# Reshaping a nanobody's interface with an HMA domain

The starting design was a nanobody set against the helical face of its target, an HMA domain-containing protein from the Parcubacteria group.

Target sequence: MAIIKKKYNVEGMHCGACATGIQMYLSNTDGVKNVSVDYNSKKAEVEYDDAKISDEGIAKAVSELGYTIKPE

Starting nanobody: EVQVVESGGGLVQPGGSLRLSCAASGFIFDEDSTVIAWYRQAPGNQHERVAIIFDRDITAYRDSVKGRFTISRDNAKNTGYLQMNSLKSEDTAVYYCATYEGDEDSDSNAHEYWGQGTQVTVSS

Co-folded model of the target and the binder:
């Protein structure tokens, strides 16, 4: 198992509640250890266990809310 | 003083329905700044996310409750709701309403408010 800390660009956010909602959703997703989502910069930083979830899994989780997340 | 109070729990037979309410005071629900989530916790387990609503109409559900539970809110009444249909014994838990109110500028963490929980028991 490896703990990965990675930065992402987030697309589709239009208010502060968007950032908070994504942060809450990802924080309770299995394998995700820490999440920071910033509305003003449109960036996210996710710390995750790569044995439990991948970049693709994180992107899928975010797309379920209607947003797009891509690695920097 | 900010308070969040859950209600509507109780004992119900499998296949039954309950509607949980999440009444907030001390702040006003706003579709642009407020996130509402329902969590549940059975004895010996961690809290698990059941449903979330934010940004007007964005909703997401735990897979095990999709099609059976509906999250909603009425901002005019400052109240969130969780309609639970087709209840199963595995839905038995204490249900918590969590609300988040964004602080736009200098704090990346929203103000987080939780209620004390309402017990839902599904048993024949």
């Amino acid at each position: 198992m490896a703990i990965i800390k990675k930065k992402y660009n987030v697309e589709g956010m239009h208010c502060g509640a968007c950032a908070t909602g994504i942060q809450m959703y990802l924080s309770n997703t299995d394998g995700v250890k820490n999440v920071s989502v910033d509305y003003n910069s449109k960036k996210a930083e996710v710390e995750y266990d790569d044995a439990k979830i991948s970049d693709e899994g994180i992107a899928k989780a975010v797309s379920e809310l209607g947003y797009t997340i891509k690695p920097e | 003083e900010v308070q969040v109070v859950e209600s509507g729990g109780g004992l119900v037979q499998p296949g039954g329905s309950l509607r949980l309410s999440c009444a907030a005071s001390g702040f006003i629900f706003d579709e642009d700044s407020t996130v509402i989530a329902w969590y549940r916790q059975a004895p010996g387990n961690q809290h698990e996310r059941v449903a979330i609503i934010f940004d007007r109409d964005i909703t997401a559900y735990r897979d095990s409750v999709k099609g059976r539970f509906t999250i909603s809110r009425d901002n005019a009444k400052n109240t969130g709701y969780l309609q639970m249909n087709s209840l199963k014994s595995e839905d038995t838990a204490v249900y918590y309403c969590a609300t988040y109110e964004g602080d736009e500028d200098s704090d990346s963490n929203a103000h987080e408010y939780w209620g004390q929980g309402t017990q839902v028991t599904v048993s024949s």

All structures and binding effects described here were computed, not measured. Numbering runs sequentially along each chain rather than by an antibody scheme, and residues belong to the nanobody unless labelled as the target's.

CDR2 supplied much of the interface. Phe54 rested among target Cys18, Gly21, Leu65 and Tyr67, with Asp55 and Ile58 alongside, while Ala60 met target Tyr25. Val35 of CDR1, Ile52 of CDR2 and Tyr100 of CDR3 gathered around target Met24, and framework Arg49 reached target Tyr25 and Asn28. This design was the first lead, and each variant was built on and compared with the current lead.

## 1. Ile58→Tyr + Tyr100→Gln

Ile58 lay against target Leu65 and Tyr67, and Tyr100 against target Thr20 and Met24. Replacing both brought a predicted loss. The variant could not be placed reliably, so crowding at position 58 and lost aromatic contact at position 100 remained only possible causes.

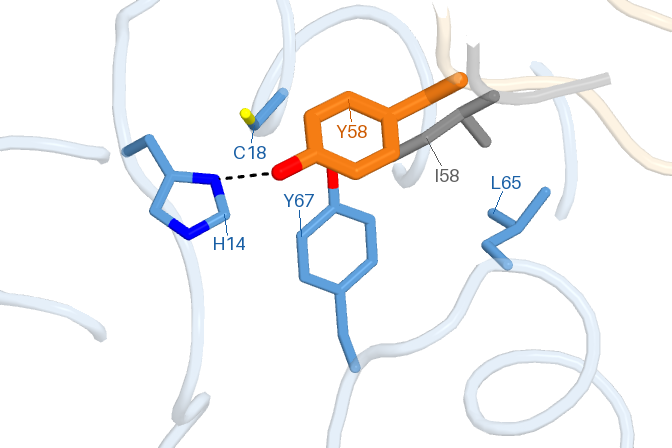
Ile58→Tyr, with the old side chain in gray, the new one in orange, and target His14, Cys18, Leu65 and Tyr67 in blue. Here and below, any dashes link polar atoms that lie close in one sampled model; the description keeps to bonds found in a majority of the models.

## 2. Ser33→Met + Ile58→Tyr + Asn109→Tyr

Ser33 grazed target Ala17, Ile58 leaned on target Leu65 and Tyr67, and Asn109 just reached target Gln23. This combination ranked lower, with no dependable pose. Tyr58, shared with the previous variant, was a suspect, although it was never tested alone.

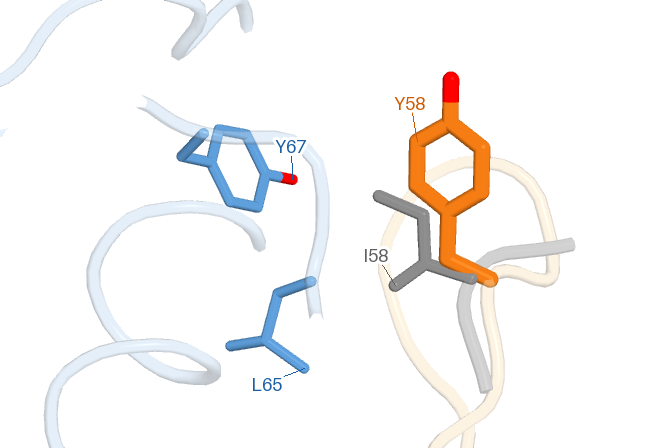
Ile58→Tyr beside target Leu65 and Tyr67, with the variant laid onto the earlier design's pose.

## 3. Asp55→Gln + Ile58→Asp

Asp55 touched target Cys18 and hydrogen-bonded to target Tyr67, while Ile58 covered target Leu65 and Tyr67. The pair of replacements was expected to reduce affinity. Its binding geometry was uncertain, but a carboxylate may have been a poor match for the largely nonpolar patch under position 58.

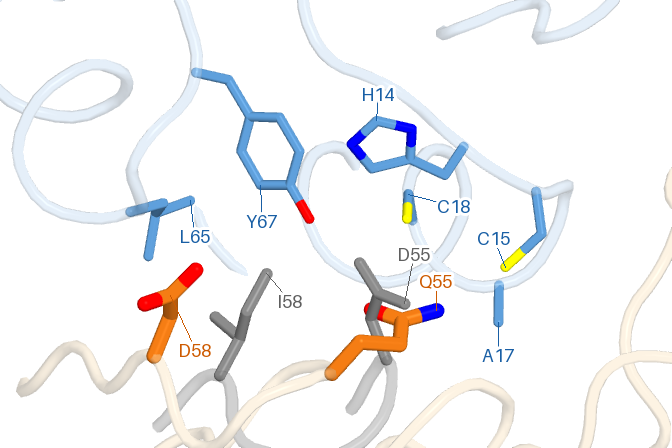
Asp55→Gln + Ile58→Asp near target His14, Cys18, Leu65 and Tyr67.

## 4. Val35→Ile + Gly102→Val

Val35 sat against target Ala17, Thr20 and Met24, whereas Gly102 in CDR3 made no lasting contact. The result was a predicted gain, and the variant became the current lead.

Ile35 kept the same partners, and Val102 settled onto target Gly16, Ala17 and Thr20. Asp107 gained hydrogen bonds to the backbone of target Tyr39 and Asn40, though Tyr100 left target Thr20. The added nonpolar bulk probably covered the small residues at the start of the target helix more fully, but neither replacement could be credited alone.

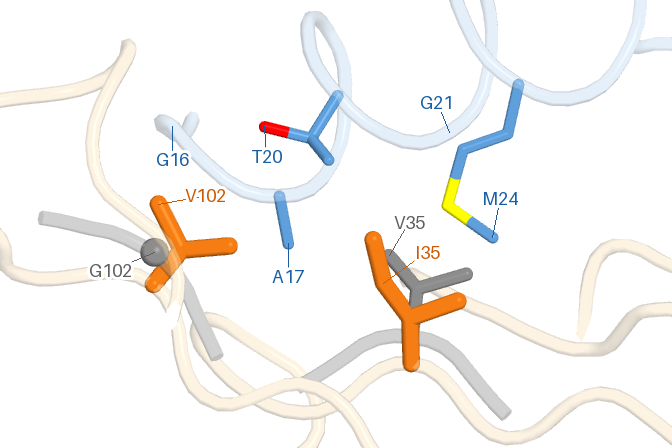
Val35→Ile + Gly102→Val with target Gly16, Ala17, Thr20, Gly21 and Met24.

## 5. Phe54→Tyr + Tyr100→Ile

Phe54 nestled among target Cys18, Gly21, Leu65 and Tyr67, and Tyr100 still touched target Met24. The variant ranked far lower and yielded no trustworthy pose. A hydroxyl may have been hard to bury at position 54, or isoleucine may have substituted poorly for the ring at position 100.

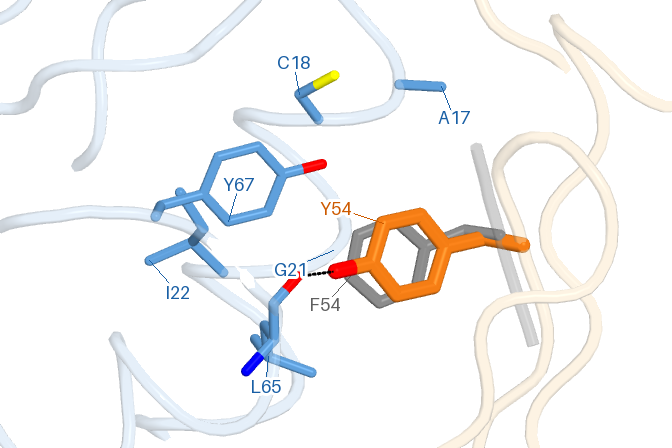
Phe54→Tyr among target Cys18, Gly21, Ile22, Leu65 and Tyr67.

## 6. Asp107→Asn

Asp107 leaned on target Tyr39, hydrogen-bonded to the main chain of target Tyr39 and Asn40, and bonded through its own backbone to target Thr20. It also lay near the like charge of target Asp38. The replacement was expected to enhance affinity and was carried forward.

Asn107 contacted target Gly16 and Ala19 and hydrogen-bonded to the backbone of target Val37 and Tyr39. Glu104 also gained a backbone-to-backbone bond with target Gly16. The neutral amide probably relieved repulsion, and unlike a carboxylate it could donate hydrogen bonds to backbone carbonyls.

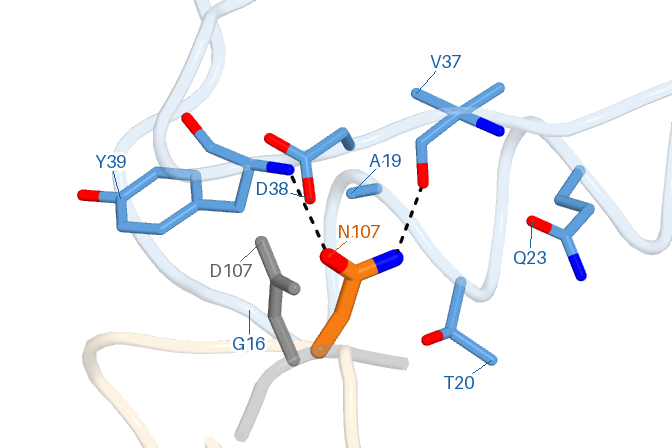
Asp107→Asn with target Gly16, Ala19, Val37, Asp38 and Tyr39.

## 7. Arg56→Leu + Val102→Tyr

Arg56 only brushed target His14, while Val102 covered target Gly16, Ala17 and Thr20. Together these replacements were expected to hurt.

Leu56 found no stable partner, and Tyr102 retained only target Gly16. Asp55 lost contact with target Cys18, and the hydrogen bonds from Glu104 to target Gly16 and from Arg49 to target Met24 disappeared. The ring was plausibly too large for the valine's site, though Leu56 may have contributed.

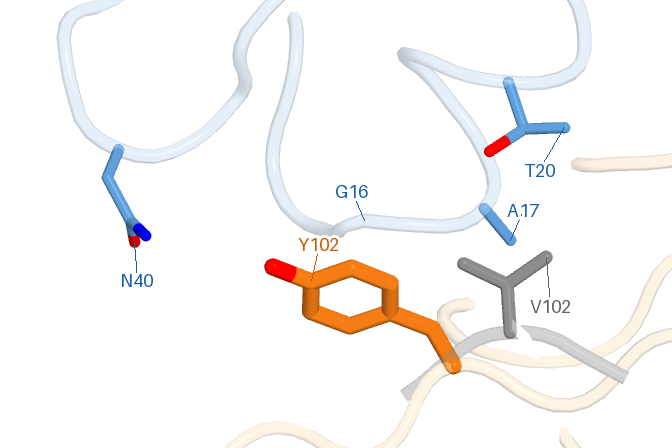
Val102→Tyr near target Gly16, Ala17, Thr20 and Asn40.

## 8. Glu104→Pro + Asp105→Glu

Glu104 shared a main-chain hydrogen bond with target Gly16, and Asp105 skimmed target Gly16, Tyr39 and Asn40. This variant ranked higher and took over as the current lead. The contacts were unchanged and did not explain the result, although proline may have stiffened the loop in a useful shape.

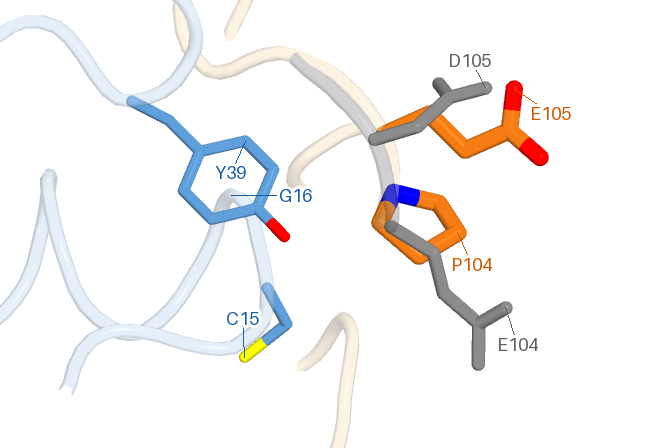
Glu104→Pro + Asp105→Glu beside target Cys15, Gly16 and Tyr39.

## 9. Ile58→Arg

Ile58 made nonpolar contact with target Leu65 and Tyr67. Arginine in its place produced a predicted loss.

Arg58 lay along target Tyr67 and hydrogen-bonded to it and to the backbone of target Leu65. The backbone of Arg49 gained a bond to target Asn28, while Asp32 lost a contact with target Cys15. In this setting, the new polar bonds apparently did not repay the lost packing.

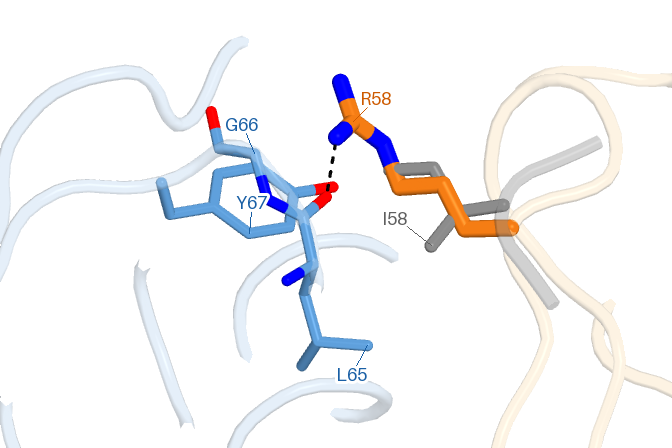
Ile58→Arg with target Leu65, Gly66 and Tyr67.

## 10. Ala110→Val

Ala110 in CDR3 had no persistent contact with the target. Valine was expected to help, and it joined the current lead. It only grazed target Thr20, too little to explain the result, so an effect on loop shape was a possibility.

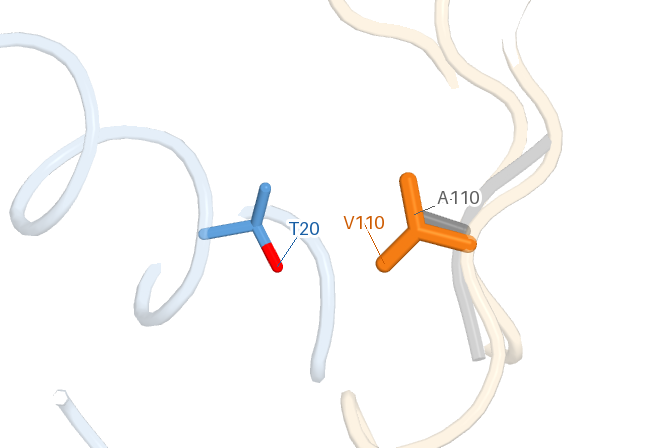
Ala110→Val near target Thr20.

## 11. Ile35→Met + Ile58→Phe + Glu105→Thr

Ile35 met target Ala17, Thr20 and Met24, Ile58 met target Leu65 and Tyr67, and Glu105 lightly touched target Gly16, Tyr39 and Asn40. A large predicted loss followed.

Met35 added target Gly21 to its partners, Phe58 lost target Leu65, and Thr105 no longer reached target Gly16. Positions 35 and 58 both stayed hydrophobic, suggesting that shape mattered too, but the individual effects could not be separated.

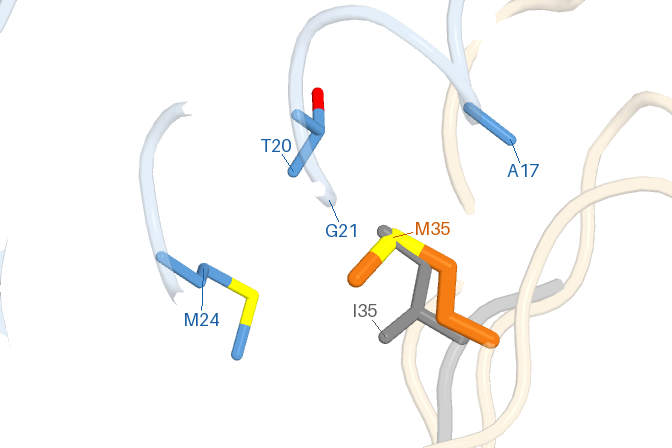
Ile35→Met against target Ala17, Thr20, Gly21 and Met24.

## 12. Phe54→Lys + Asp55→Leu + Glu105→Thr

Phe54 occupied the patch formed by target Cys18, Gly21, Leu65 and Tyr67. Asp55 touched target Cys18 and hydrogen-bonded to target His14 and Tyr67, while Glu105 skirted target Gly16, Tyr39 and Asn40. The variant was expected to reduce affinity sharply, and no reliable pose emerged. Putting a charge into the phenylalanine's nonpolar site was a likely, though unisolated, cause.

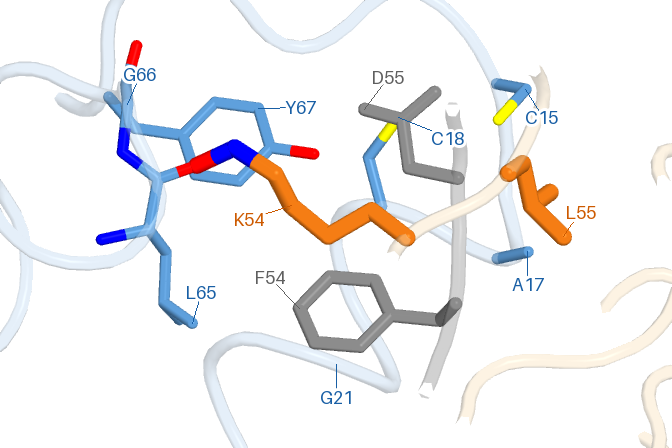
Phe54→Lys + Asp55→Leu among target Cys18, Gly21, Leu65 and Tyr67.

## 13. Arg56→Glu

Arg56 made only glancing contact with target His14. Reversing its charge left the ranking about the same, and the current lead stayed. Glu56 had no steady partner, consistent with a position that contributed little to the interface.

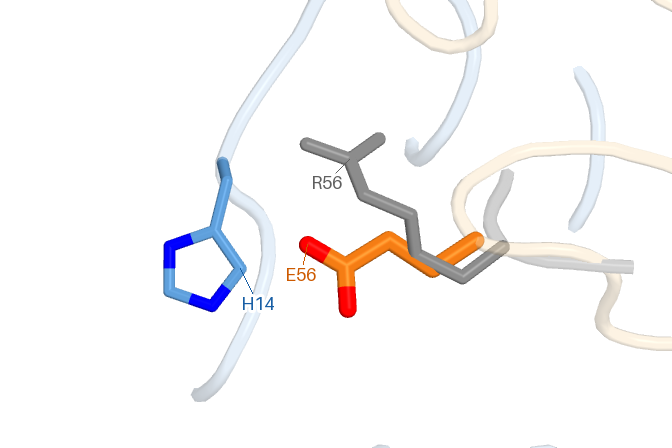
Arg56→Glu beside target His14.

## 14. Pro104→Tyr

Pro104 was hydrogen-bonded to target Gly16, backbone to backbone. Tyrosine was predicted to make little difference and was not adopted.

That bond persisted, Asp32 traded contact with target Cys15 for a hydrogen bond to target His14, and the Glu105 backbone bonded to target Asn40. Proline's rigidity therefore seemed dispensable, or else was offset by these new bonds.

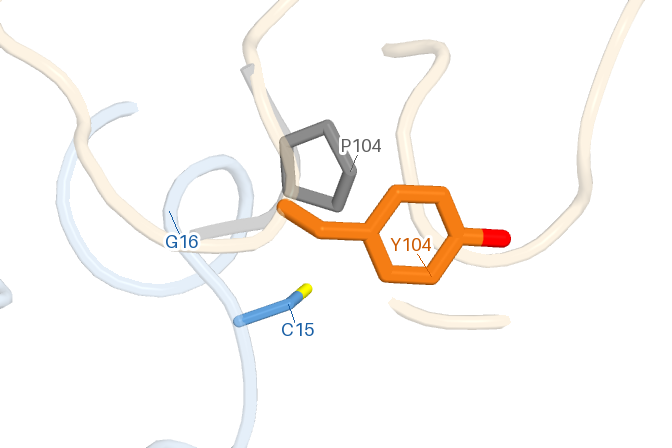
Pro104→Tyr near target Cys15 and Gly16.

## 15. Phe54→Thr + Arg56→Ser + Pro104→Leu

Phe54 pressed against target Cys18, Gly21, Leu65 and Tyr67, Arg56 brushed target His14, and the Pro104 backbone bonded to target Gly16. This variant ranked far below the current lead and could not be positioned with confidence. Because positions 56 and 104 had tolerated other replacements, losing the Phe54 ring was the most plausible cause.

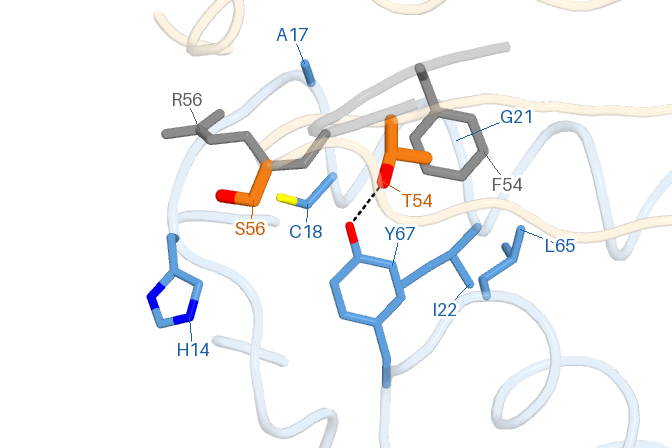
Phe54→Thr + Arg56→Ser with target His14, Cys18, Gly21, Leu65 and Tyr67.

## 16. Val102→Asn

Val102 lay over target Gly16, Ala17 and Thr20. This single replacement was expected to hurt badly.

Asn102 touched target Cys15 and hydrogen-bonded to the backbone of target Ala17. Meanwhile, Pro104 and Asn107 lost their links to target Gly16, and Arg49 stopped resting on target Asn28. A compact nonpolar side chain here seemed to seat the surrounding loop in a way that a polar one of similar size could not.

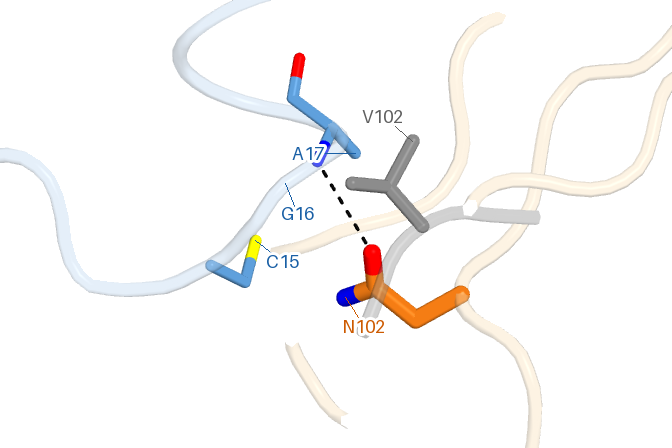
Val102→Asn near target Cys15, Gly16 and Ala17, with the old binder laid onto the new pose.

## 17. Asp55→His + Ala60→Gly

Asp55 hydrogen-bonded to target His14 and Tyr67 and touched target Cys18, while Ala60 rested on target Tyr25. Predicted affinity was essentially unchanged, so the current lead was retained.

His55 lay against target Cys15 and Cys18, and Gly60 only skimmed target Tyr25 and Leu65. Arg62 and the Arg49 backbone gained hydrogen bonds to target Asn28, while Asp32 left target Cys15. These gains and losses may have cancelled out.

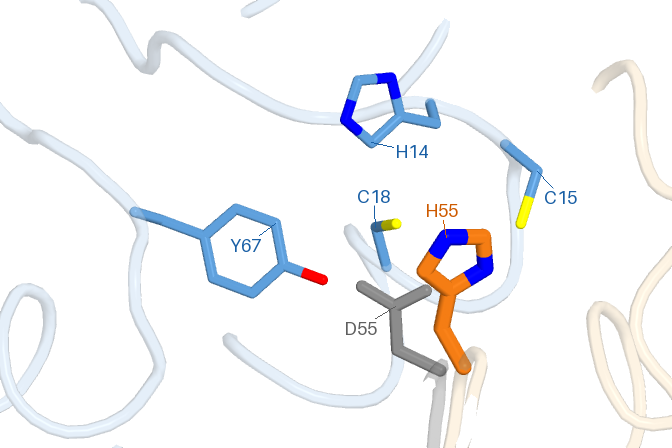
Asp55→His among target His14, Cys15, Cys18 and Tyr67.

## 18. Glu31→Asp + Ile58→Arg + Ala60→Gly

Glu31 had no regular partner, Ile58 contacted target Leu65 and Tyr67, and Ala60 contacted target Tyr25. The combination gave a predicted gain and became the current lead.

Arg58 stretched along target Gly66 and Tyr67, hydrogen-bonding to the latter and to the backbone of target Leu65 and Gly66. Asp31 stayed unengaged, and Gly60 grazed target Tyr25 and Leu65. Framework Lys66 formed a salt bridge with target Glu64, and Arg49 exchanged packing against target Asn28 for a bond through its own backbone.

Arg58 alone had ranked lower in an earlier lead, so context appeared to matter. Removing the methyl group at position 60 may have let this edge of the nanobody settle differently, although no variant isolated that effect.

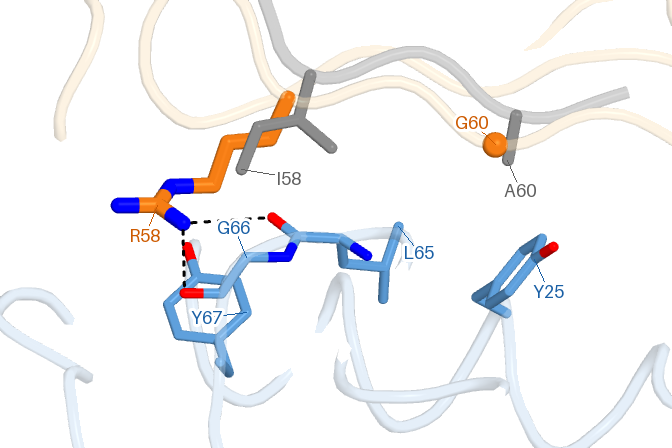
Ile58→Arg + Ala60→Gly with target Tyr25, Leu65, Gly66 and Tyr67.

## 19. Thr59→Ala

Thr59 lay at the fringe of target Glu64 and Leu65. The variant ranked about level with the current lead and was not kept. Ala59 made the same faint contacts, and Arg62 gained a hydrogen bond to target Asn28. The threonine hydroxyl apparently mattered little.

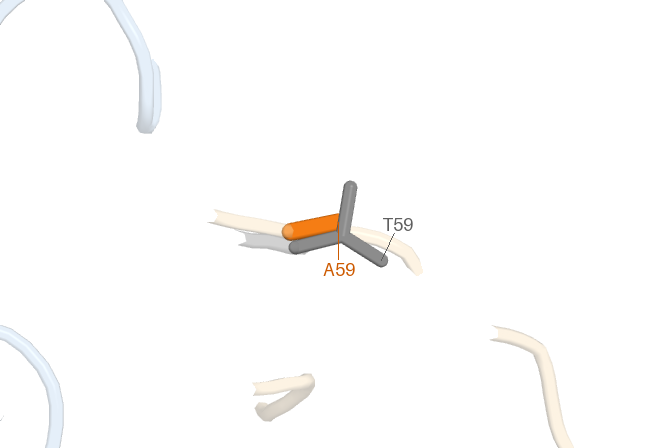
Thr59→Ala, with no target residue close enough to be drawn.

## The final design

Variant 18 was the best overall, ranking far above the start with a confidently predicted interface. It carried Glu31→Asp + Val35→Ile + Ile58→Arg + Ala60→Gly + Gly102→Val + Glu104→Pro + Asp105→Glu + Asp107→Asn + Ala110→Val.

Final nanobody: EVQVVESGGGLVQPGGSLRLSCAASGFIFDDDSTIIAWYRQAPGNQHERVAIIFDRDRTGYRDSVKGRFTISRDNAKNTGYLQMNSLKSEDTAVYYCATYEVDPESNSNVHEYWGQGTQVTVSS

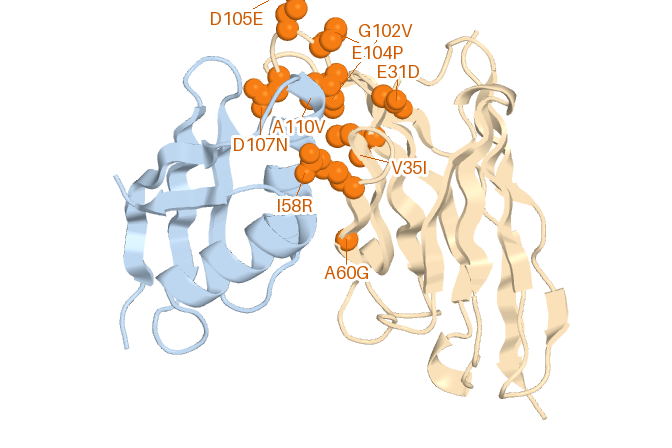
The whole final complex, with the target in pale blue, the nanobody in pale orange, and side chains that differ from the start as orange spheres.

## What this target wants from a binder

The predictions favored a closely fitted nonpolar core: Phe54 among target Cys18, Gly21, Leu65 and Tyr67; Ile35, Ile52 and Tyr100 around target Met24; and a compact valine at position 102 over target Gly16, Ala17 and Thr20.

Around that core, they favored hydrogen bonds to the target's backbone, made by a neutral amide at position 107, the main chain at position 104, and Arg58. That arginine was favored only alongside Gly60 and Asp31, in a pose where Lys66 reached target Glu64. Positions 56, 59 and 104 tolerated the single replacements tried.

The predictions argued against a negative charge near target Asp38 and against a polar or bulky residue at position 102. Every variant that replaced Phe54, or put an aromatic or acidic residue at position 58, also ranked lower, although each carried other replacements. An added hydrogen bond was generally not expected to make up for lost nonpolar fit.